The target is a DUF2291 family protein from a Sphingobacteriaceae bacterium, possibly just one domain of it.

Target sequence: MLKKTVKYFLWIVAIAFLAYHSIYIKKLSSVKAAEVKAFDGKEYAKNYLDKKLPDLYANAPEINTLIALLKENPSKAFADHSNSLNKGDVAYFLVSGEAEIIKIDDVNVYLKSTTGTGIKLATEYIFGNTIRDASGLISMDEFSNSMDINTVSEEINKLIKSQVIPPFKAEAKKGDVVSFKGCIELNQTALKLDEIEVLPVYLTIKK

Starting antibody Fv, numbered sequentially along each chain: VH: EVQLLESGGGLVQPGGSLRLSCAASGFTISQHSMSWVRQAPGKGLEWVSAIDNLFSDKYYADSVKGRFTISRDNSKNTLYLQMNSLRAEDTAVYYCAKLALRNDKGDFWGQGTLVTVSS VL: DIQMTQSPSSLSASVGDRVTITCRASQSISSYLNWYQQKPGKAPKLLIYAASNLESGVPSRFSGSGSGTDFTLTISSLQPEDFATYYCQQEYNEPYTFGQGTKVEIK

In silico complex, binder last:
């Protein structure tokens, strides 16, 4: 039969052990919860498209103006109008424009600018980082890892494909005039300006 | 023209080390996630490791985790794979690659470099 | 890790045959699946990205379909240059795992 003193001591040790592990588990869960709660990619992407990006189009170049700048002085056009998260040969631009639909297929809506330049509005293959990066609003400083910032691109692209493209494709016809606000990707060392692919963000068919 | 050129393969004893290099030209590797993919003789492709373009986060297959280290030198446009504690099952052709990813379409592959681990 | 299982592991076919290769993921990968072709002694080459999108320069006889866990690569009329090994690869999450491959041989 254990003495009262030994029983009491064993219970104190058991209680201390449980208290220690309870404090440790609580600290770990608090840290993990804070890290997870810091980011919601779906909400971030919706807020970006609905609240943050629209105001930047006030200063975005018109597509024919941008093409002219790129032909005249590509270095300056990239310096003045492009954004990228990493330095390199690829960068992204906000662009707006108004052009007539000349062809529609399952993949693209093809526009002709007033200067005769081909414009290809992407409607099926909405991939990559173009819409995330073109504005320069999204900084690596807001993120602690690549998964979160890559998720922002994915959620942006999903919203464009699910919410912007279907109502446009349902209404659009050859001959319609489209007012668009979009994003483009260009490679400074392999510049191709004869048919520009625009990832649309905001689309309106004019009457 | 895009080129990826691997080097540093060879014959090594079990427990040894090798460092693979992949010199890239025609594109900027720091703007892409870059991968190592290996293929043992007569076997299929196995993804080994990747380094991402933004945070330089590094990812490894379970089979190499703790033994291999991916890195890059952006000033030399070169990708590396440091392979330590090599085993016979690491014997393979090692490809440097830019894989097709949902945020970065298209692919580039090197010609591969052979690593043989045998006593 | 997401495991990718291809079927069949090999097949024999004649020029002009319709060839179908399947790939099954151990969990949903949405449409984030690529198909690669590899010829002996060569590096792999991308054929299809995002389950169904044909890479530039790839012949229209190649097509891909599927989403979730079940995916298919189809060659509508097999040509002599199509005798190769085909791999599916998921790009949903790291590690970006490959299927074990399907060898297409001349009959």
């Amino acid at each position: 039969m254990l003495k009262k003193t030994v029983k009491y001591f064993l219970w104190i040790v058991a209680i201390a052990f449980l208290a220690y592990h309870s404090i440790y588990i609580k600290k770990l869960s608090s840290v993990k919860a804070a890290e997870v709660k810091a980011f919601d990619g779906k909400e971030y992407a919706k807020n970006y498209l609905d609240k943050k990006l629209p105001d930047l189009y006030a200063n975005a170049p018109e597509i024919n103006t941008l093409i002219a700048l790129l032909k005249e002085n590509p270095s300056k056009a990239f310096a003045d109008h492009s954004n990228s998260l990493n330095k390199g040969d690829v960068a992204y631009f906000l662009v707006s424009g108004e052009a007539e639909i000349i062809k529609i297929d399952d993949v693209n809506v093809y526009l002709k600018s007033t200067t005769g330049t081909g414009i290809k509005l992407a409607t099926e293959y909405i991939f990559g980082n173009t819409i995330r990066d073109a504005s320069g609003l999204i900084s690596m400083d807001e993120f602690s890892n690549s998964m979160d910032i890559n998720t922002v691109s994915e959620e942006i692209n999903k919203l464009i494909k699910s919410q912007v493209i279907p109502p446009f494709k349902a209404e659009a016809k050859k001959g319609d005039v489209v007012s668009f606000k979009g994003c483009i990707e260009l490679n400074q060392t392999a510049l191709k300006l004869d048919e520009i692919e625009v990832l649309p963000v905001y689309l309106t068919i004019k009457k | 023209e895009v080129q990826l050129l691997e080097s540093g393969g060879g014959l090594v004893q079990p427990g040894g080390s090798l460092r693979l290099s992949c010199a890239a030209s025609g594109f900027t590797i720091s703007q892409h996630s870059m991968s190592w993919v290996r293929q043992a003789p007569g076997k299929g492709l196995e993804w080994v490791s990747a380094i991402d373009n933004l945070f330089s986060d590094k990812y490894y297959a379970d089979s190499v985790k703790g033994r291999f280290t991916i890195s890059r030198d952006n000033s030399k446009n070169t990708l590396y794979l440091q392979m330590n504690s090599l085993r016979a099952e690491d014997t393979a052709v090692y490809y440097c690659a830019k894989l097709a990813l949902r945020n970065d379409k298209g692919d580039f592959w090197g010609q591969g470099t052979l690593v043989t681990v045998s006593s | 890790d997401i495991q990718m299982t291809q079927s069949p592991s090999s097949l024999s076919a004649s020029v002009g045959d319709r060839v179908t290769i399947t790939c099954r993921a151990s969990q949903s990968i949405s449409s984030y699946l690529n198909w690669y072709q590899q010829k002996p002694g060569k590096a792999p080459k991308l054929l299809i990205y995002a389950a169904s999108n044909l890479e530039s320069g790839v012949p229209s006889r190649f097509s891909g379909s599927g989403s979730g866990t079940d995916f298919t690569l189809t060659i509508s009329s097999l040509q002599p240059e199509d005798f190769a090994t085909y791999y599916c690869q998921q790009e949903y999450n790291e590690p970006y795992t490959f299927g074990q491959g399907t060898k297409v041989e001349i009959k």

Every structure and binding outcome here comes from computation rather than measurement.

The first mutant combined heavy-chain H32Y in CDR-H1 with heavy-chain R102L in CDR-H3, and was predicted to bind worse than the starting design, which stayed the template. Arg102 had formed a salt bridge with the target's Glu154 and a backbone-to-backbone hydrogen bond with its Gly128. Leucine made neither, resting against target Asn150 instead, although light-chain Tyr32 moved against Glu154. The new heavy-chain tyrosine only grazed target Val90, where histidine had no stable contact. Losing the charge pair was a plausible cause, but the replacements were not separated.

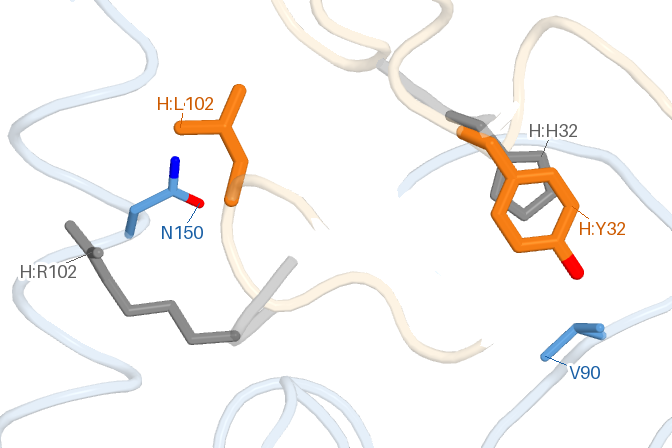
Heavy-chain R102L and H32Y near target Val90 and Asn150, with the old binder laid onto the new pose, old side chains in gray, new ones in orange and target residues in blue. Only one of the repeated predictions is pictured each time, with dashes for its possible hydrogen bonds; some don't hold up in repeat predictions, and the text doesn't count them.

Heavy-chain L54V in CDR-H2, together with light-chain Y49G in the framework, gave a far poorer predicted binder. Leu54 had nestled among the target's Leu85, Met140 and Ile149, while Tyr49 lay against its Phe127. The mutant could not be placed reliably on the target. Valine has less reach than leucine and glycine has no side chain, so both hydrophobic contacts may have suffered.

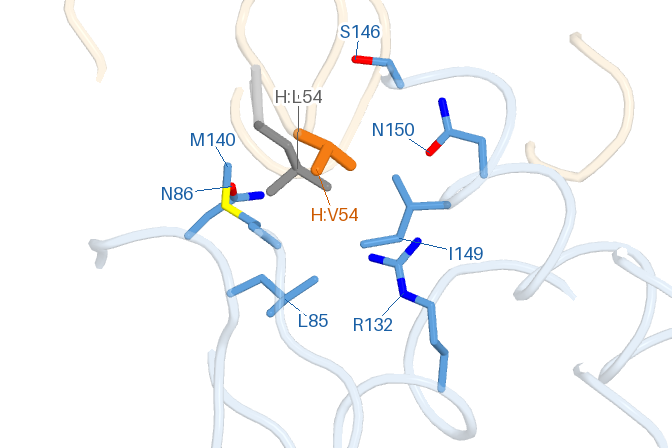
Heavy-chain L54V among target residues including Leu85, Met140 and Ile149.

The neighbouring heavy-chain replacements R102P and N103D, in CDR-H3, were predicted to be severely damaging. No trustworthy pose emerged. In the template, Arg102 paired with target Glu154 and Asn103 brushed the same residue and its surroundings. The mutant removed a positive charge and added a negative one near that glutamate, and proline may also have distorted the loop.

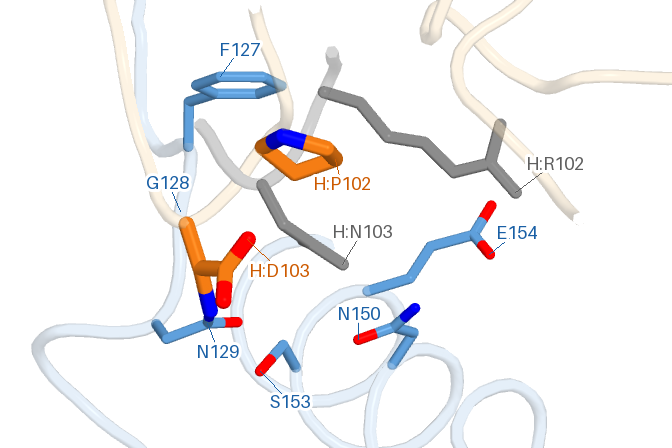
Heavy-chain R102P and N103D beside target Gly128, Asn150, Ser153 and Glu154.

Light-chain Y92R, in CDR-L3, was predicted to be tolerated, with about the same outcome as the template. Neither tyrosine nor arginine held a lasting contact with the target, which probably explains why such different side chains were interchangeable. Light-chain Tyr32 again settled against target Glu154, without evident benefit, and the replacement was not kept.

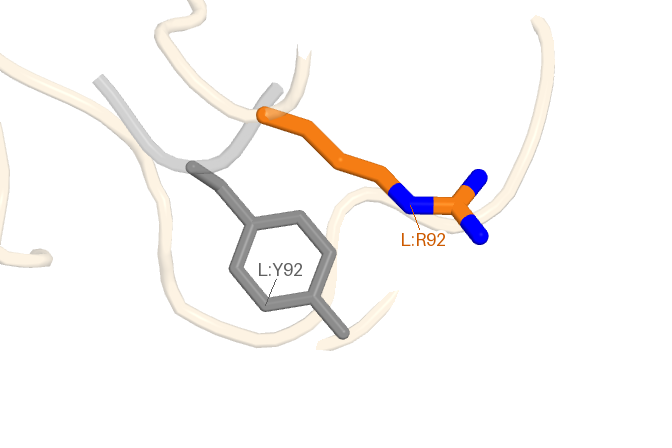
Light-chain Y92R, with no target residue close enough to be drawn.

With heavy-chain Q31Y in CDR-H1, the design was expected to be a much weaker binder. Gln31 had hydrogen-bonded to the backbone of the target's Asn86, Asp89 and Val90, and fitted against Lys87, Gly88 and Val90. A glutamine amide can both donate and accept hydrogen bonds at the end of a flexible arm. A bulky, rigid tyrosine probably could not reproduce that fit, though the mutant's pose was too uncertain to confirm this.

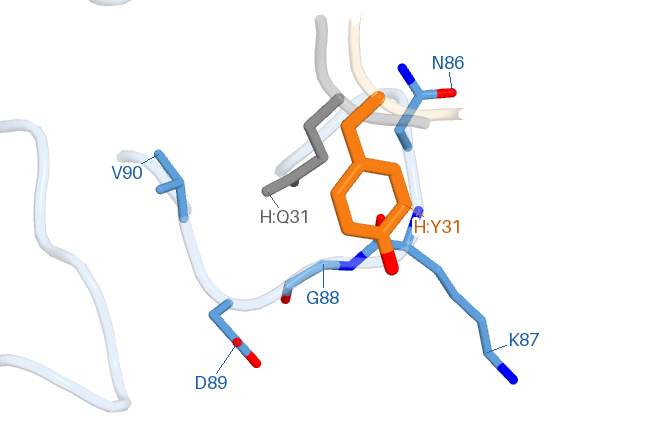
Heavy-chain Q31Y at the target segment from Asn86 to Val90.

Also in CDR-H1, the heavy-chain pair T28S and S30D was predicted to bind far more weakly. Thr28 had leaned on target Gly88, and Ser30 had made a backbone hydrogen bond to target Asn86. The mutant had no dependable pose. Serine lacks threonine's methyl group, and aspartate may have brought an unwelcome charge near target Asp89, but either replacement could have been responsible.

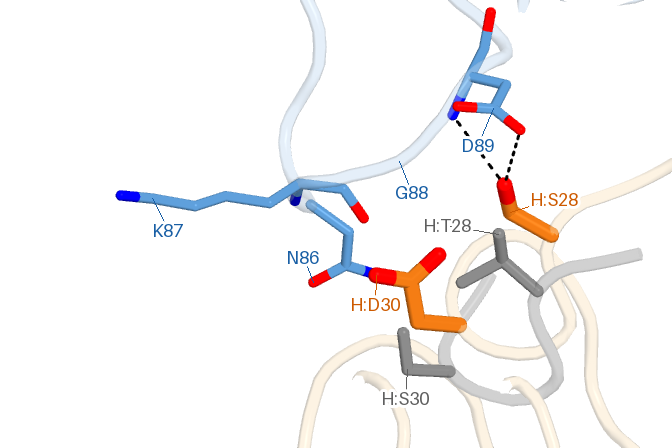
Heavy-chain T28S and S30D beside target Asn86, Lys87, Gly88 and Asp89.

Light-chain Y49N, on its own, made a poorer predicted binder. The framework tyrosine had rested on the target's Phe127, whereas asparagine kept no consistent contact. A small polar side chain offers little surface to a phenyl ring. This suggested that the aromatic contact mattered, in keeping with the earlier mutant that carried glycine here.

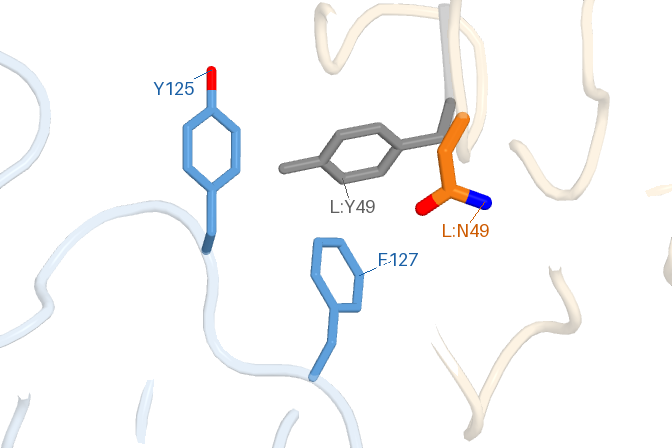
Light-chain Y49N near target Tyr125 and Phe127.

Heavy-chain R102D was predicted to bind far worse. It put a negative charge where CDR-H3 had formed its salt bridge with target Glu154, and the complex could no longer be modelled with confidence. As a lone replacement, it showed that this position mattered in itself. The likely reason was that an attraction had become a repulsion.

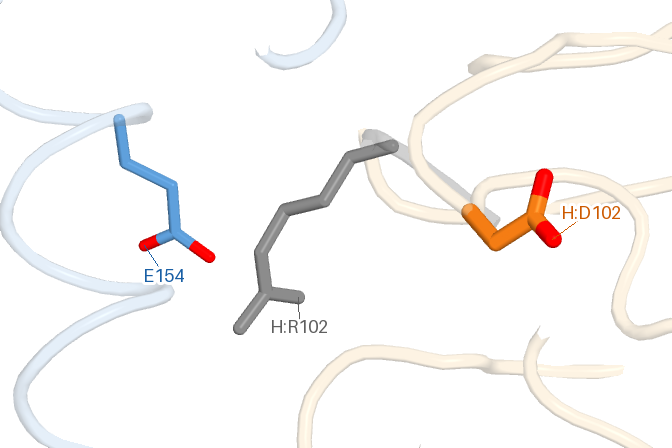
Heavy-chain R102D and target Glu154, with the mutant laid onto the earlier design's pose.

A mutant carrying heavy-chain D104E in CDR-H3 and light-chain N53R in CDR-L2 was predicted to bind better, and became the template. Glu104 just reached target Phe127, where aspartate had no regular contact. Arg53 still lay against target Tyr125, but gave up asparagine's hydrogen bond to it and came close to the like-charged target Lys161.

Around the target's Glu154, heavy-chain Arg102 kept its salt bridge but lost its close packing, while light-chain Tyr32 and heavy-chain Asn103 moved in, the latter also meeting target Ser153. Light-chain Ala50 slipped off Phe127. These mixed changes did not clearly explain the gain, and neither replacement could be credited alone.

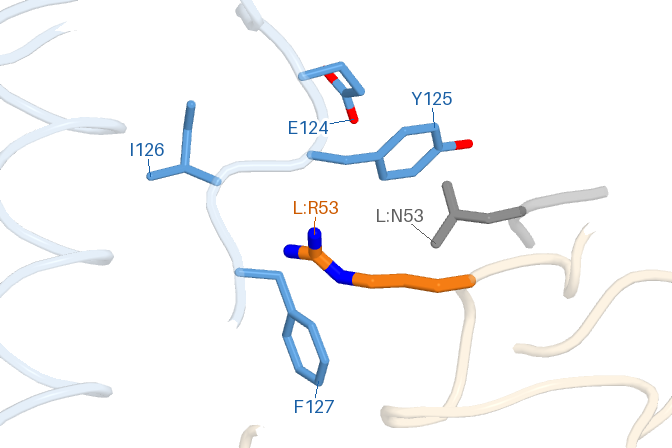
Light-chain N53R beside target Glu124, Tyr125, Ile126 and Phe127.

On this template, heavy-chain Q31N gave a much poorer predicted binder. Asparagine has the same amide as glutamine on an arm one methylene shorter. It hydrogen-bonded to the backbone of target Lys87 instead of Asn86, Asp89 and Val90. Nearby, heavy-chain Thr28 lost both its contact with target Gly88 and a hydrogen bond to Asp89. Taken with the tyrosine mutant, this implied that the site needed glutamine's particular reach as well as its chemistry.

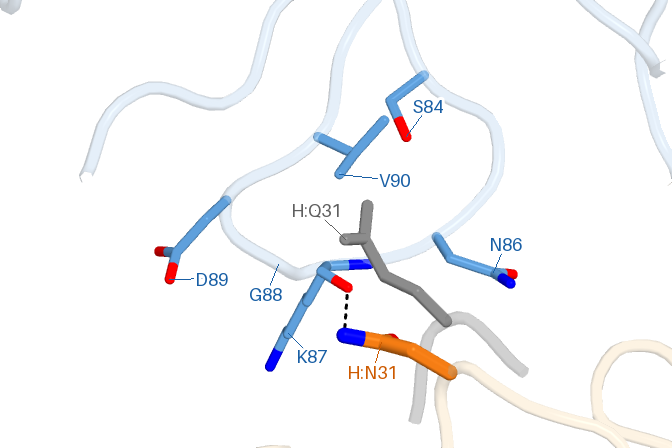
Heavy-chain Q31N with target Ser84 and the segment from Asn86 to Val90.

Heavy-chain N53T in CDR-H2, paired with heavy-chain R102H, was expected to be a far weaker binder. Asn53 had made a backbone hydrogen bond to target Asn86, and Arg102 had bridged to target Glu154. No convincing pose was found. Histidine is shorter than arginine and mostly uncharged at neutral pH, so the salt bridge was probably lost, while threonine's part remained unknown.

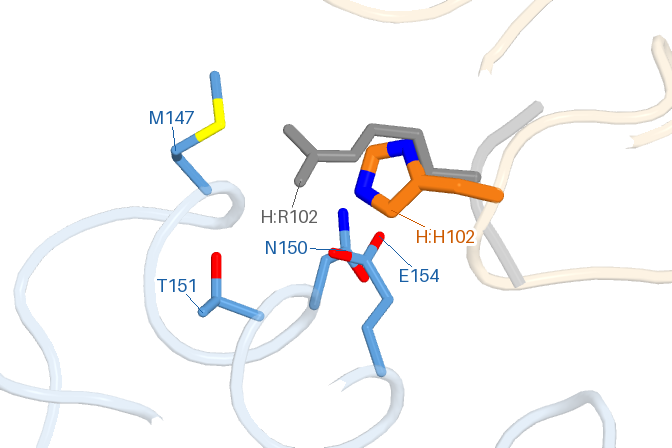
Heavy-chain R102H near target Met147, Asn150, Thr151 and Glu154, with the mutant laid onto the earlier design's pose.

Combining heavy-chain N53Y with heavy-chain K105N in CDR-H3 was predicted to be highly damaging. Lys105 had lain against target Phe127, a contact that the shorter asparagine might struggle to keep. Tyrosine may also have crowded the backbone hydrogen bond from position 53 to target Asn86. With the mutant's placement uncertain, both explanations stayed tentative.

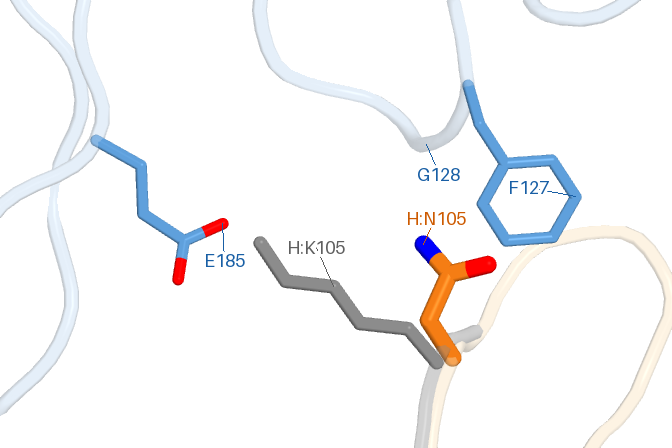
Heavy-chain K105N near target Phe127, Gly128 and Glu185, with the mutant laid onto the earlier design's pose.

Heavy-chain D52L, in CDR-H2, was predicted to bind more tightly and was carried forward as the template. Aspartate had hydrogen-bonded to the target's Ser146. Leucine sat against that serine instead, while heavy-chain Asp57 gained hydrogen bonds to both its backbone and its side chain. Light-chain Ala50 returned to target Phe127, and heavy-chain Asn103 left target Ser153. Perhaps one aspartate was enough for the serine, and leucine supplied contact without the cost of burying another charge.

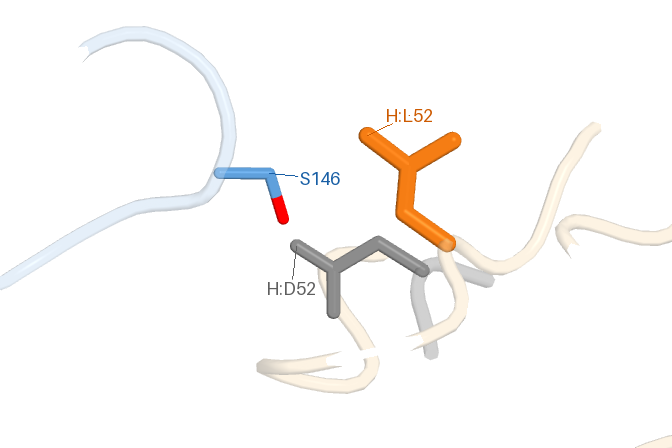
Heavy-chain D52L beside target Ser146.

Heavy-chain R102L, this time with light-chain S52N in CDR-L2, was predicted to bind worse than the template. Leucine again traded the salt bridge with target Glu154 for contact with Asn150, and Asn52 lost serine's faint touch on target Tyr125. Heavy-chain Asn103 also lost a hydrogen bond to the Asn150 backbone, and heavy-chain Lys105 a salt bridge with target Glu185. New contacts from heavy-chain Phe55 to target Ser146 and heavy-chain Tyr59 to target Met147 apparently did not compensate.

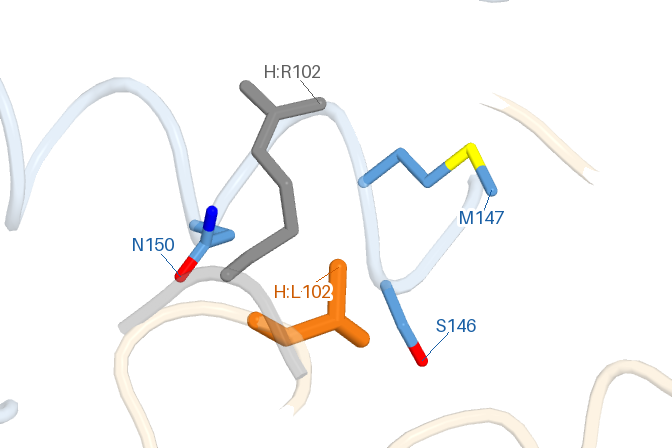
Heavy-chain R102L near target Ser146, Met147 and Asn150, with the old binder laid onto the new pose.

The best design overall carried heavy-chain D52L and D104E with light-chain N53R. It was predicted to bind far better than the starting design, and its modelled interface was moderately confident.

Final sequence: VH: EVQLLESGGGLVQPGGSLRLSCAASGFTISQHSMSWVRQAPGKGLEWVSAILNLFSDKYYADSVKGRFTISRDNSKNTLYLQMNSLRAEDTAVYYCAKLALRNEKGDFWGQGTLVTVSS VL: DIQMTQSPSSLSASVGDRVTITCRASQSISSYLNWYQQKPGKAPKLLIYAASRLESGVPSRFSGSGSGTDFTLTISSLQPEDFATYYCQQEYNEPYTFGQGTKVEIK

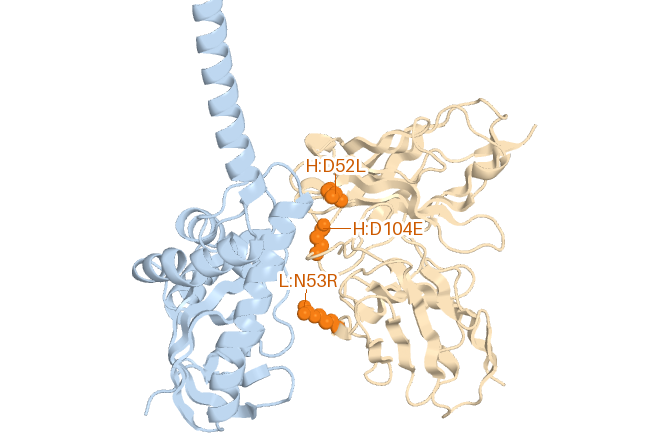
The whole final complex, with the target in pale blue, the binder in pale orange and side chains that differ from the start as orange spheres.

For this target, the predictions favored glutamine at heavy-chain 31 to grip the backbone between target Asn86 and Val90, and arginine at heavy-chain 102 to pair with target Glu154. They also favored tyrosine at light-chain 49 against target Phe127, and leucine over aspartate at heavy-chain 52, with heavy-chain Asp57 hydrogen-bonding to target Ser146. Less directly tested were heavy-chain Leu54 and Phe55 on the hydrophobic patch around target Met140, heavy-chain Thr28, Ser30 and Asn53 along the Asn86 loop, and heavy-chain Lys105 by target Phe127 and Glu185. Heavy-chain Glu104 and light-chain Arg53 were supported only as a pair. The predictions argued against a shorter or bulkier residue at heavy-chain 31, against losing or reversing the positive charge at heavy-chain 102, and against shrinking the aromatic side chain at light-chain 49.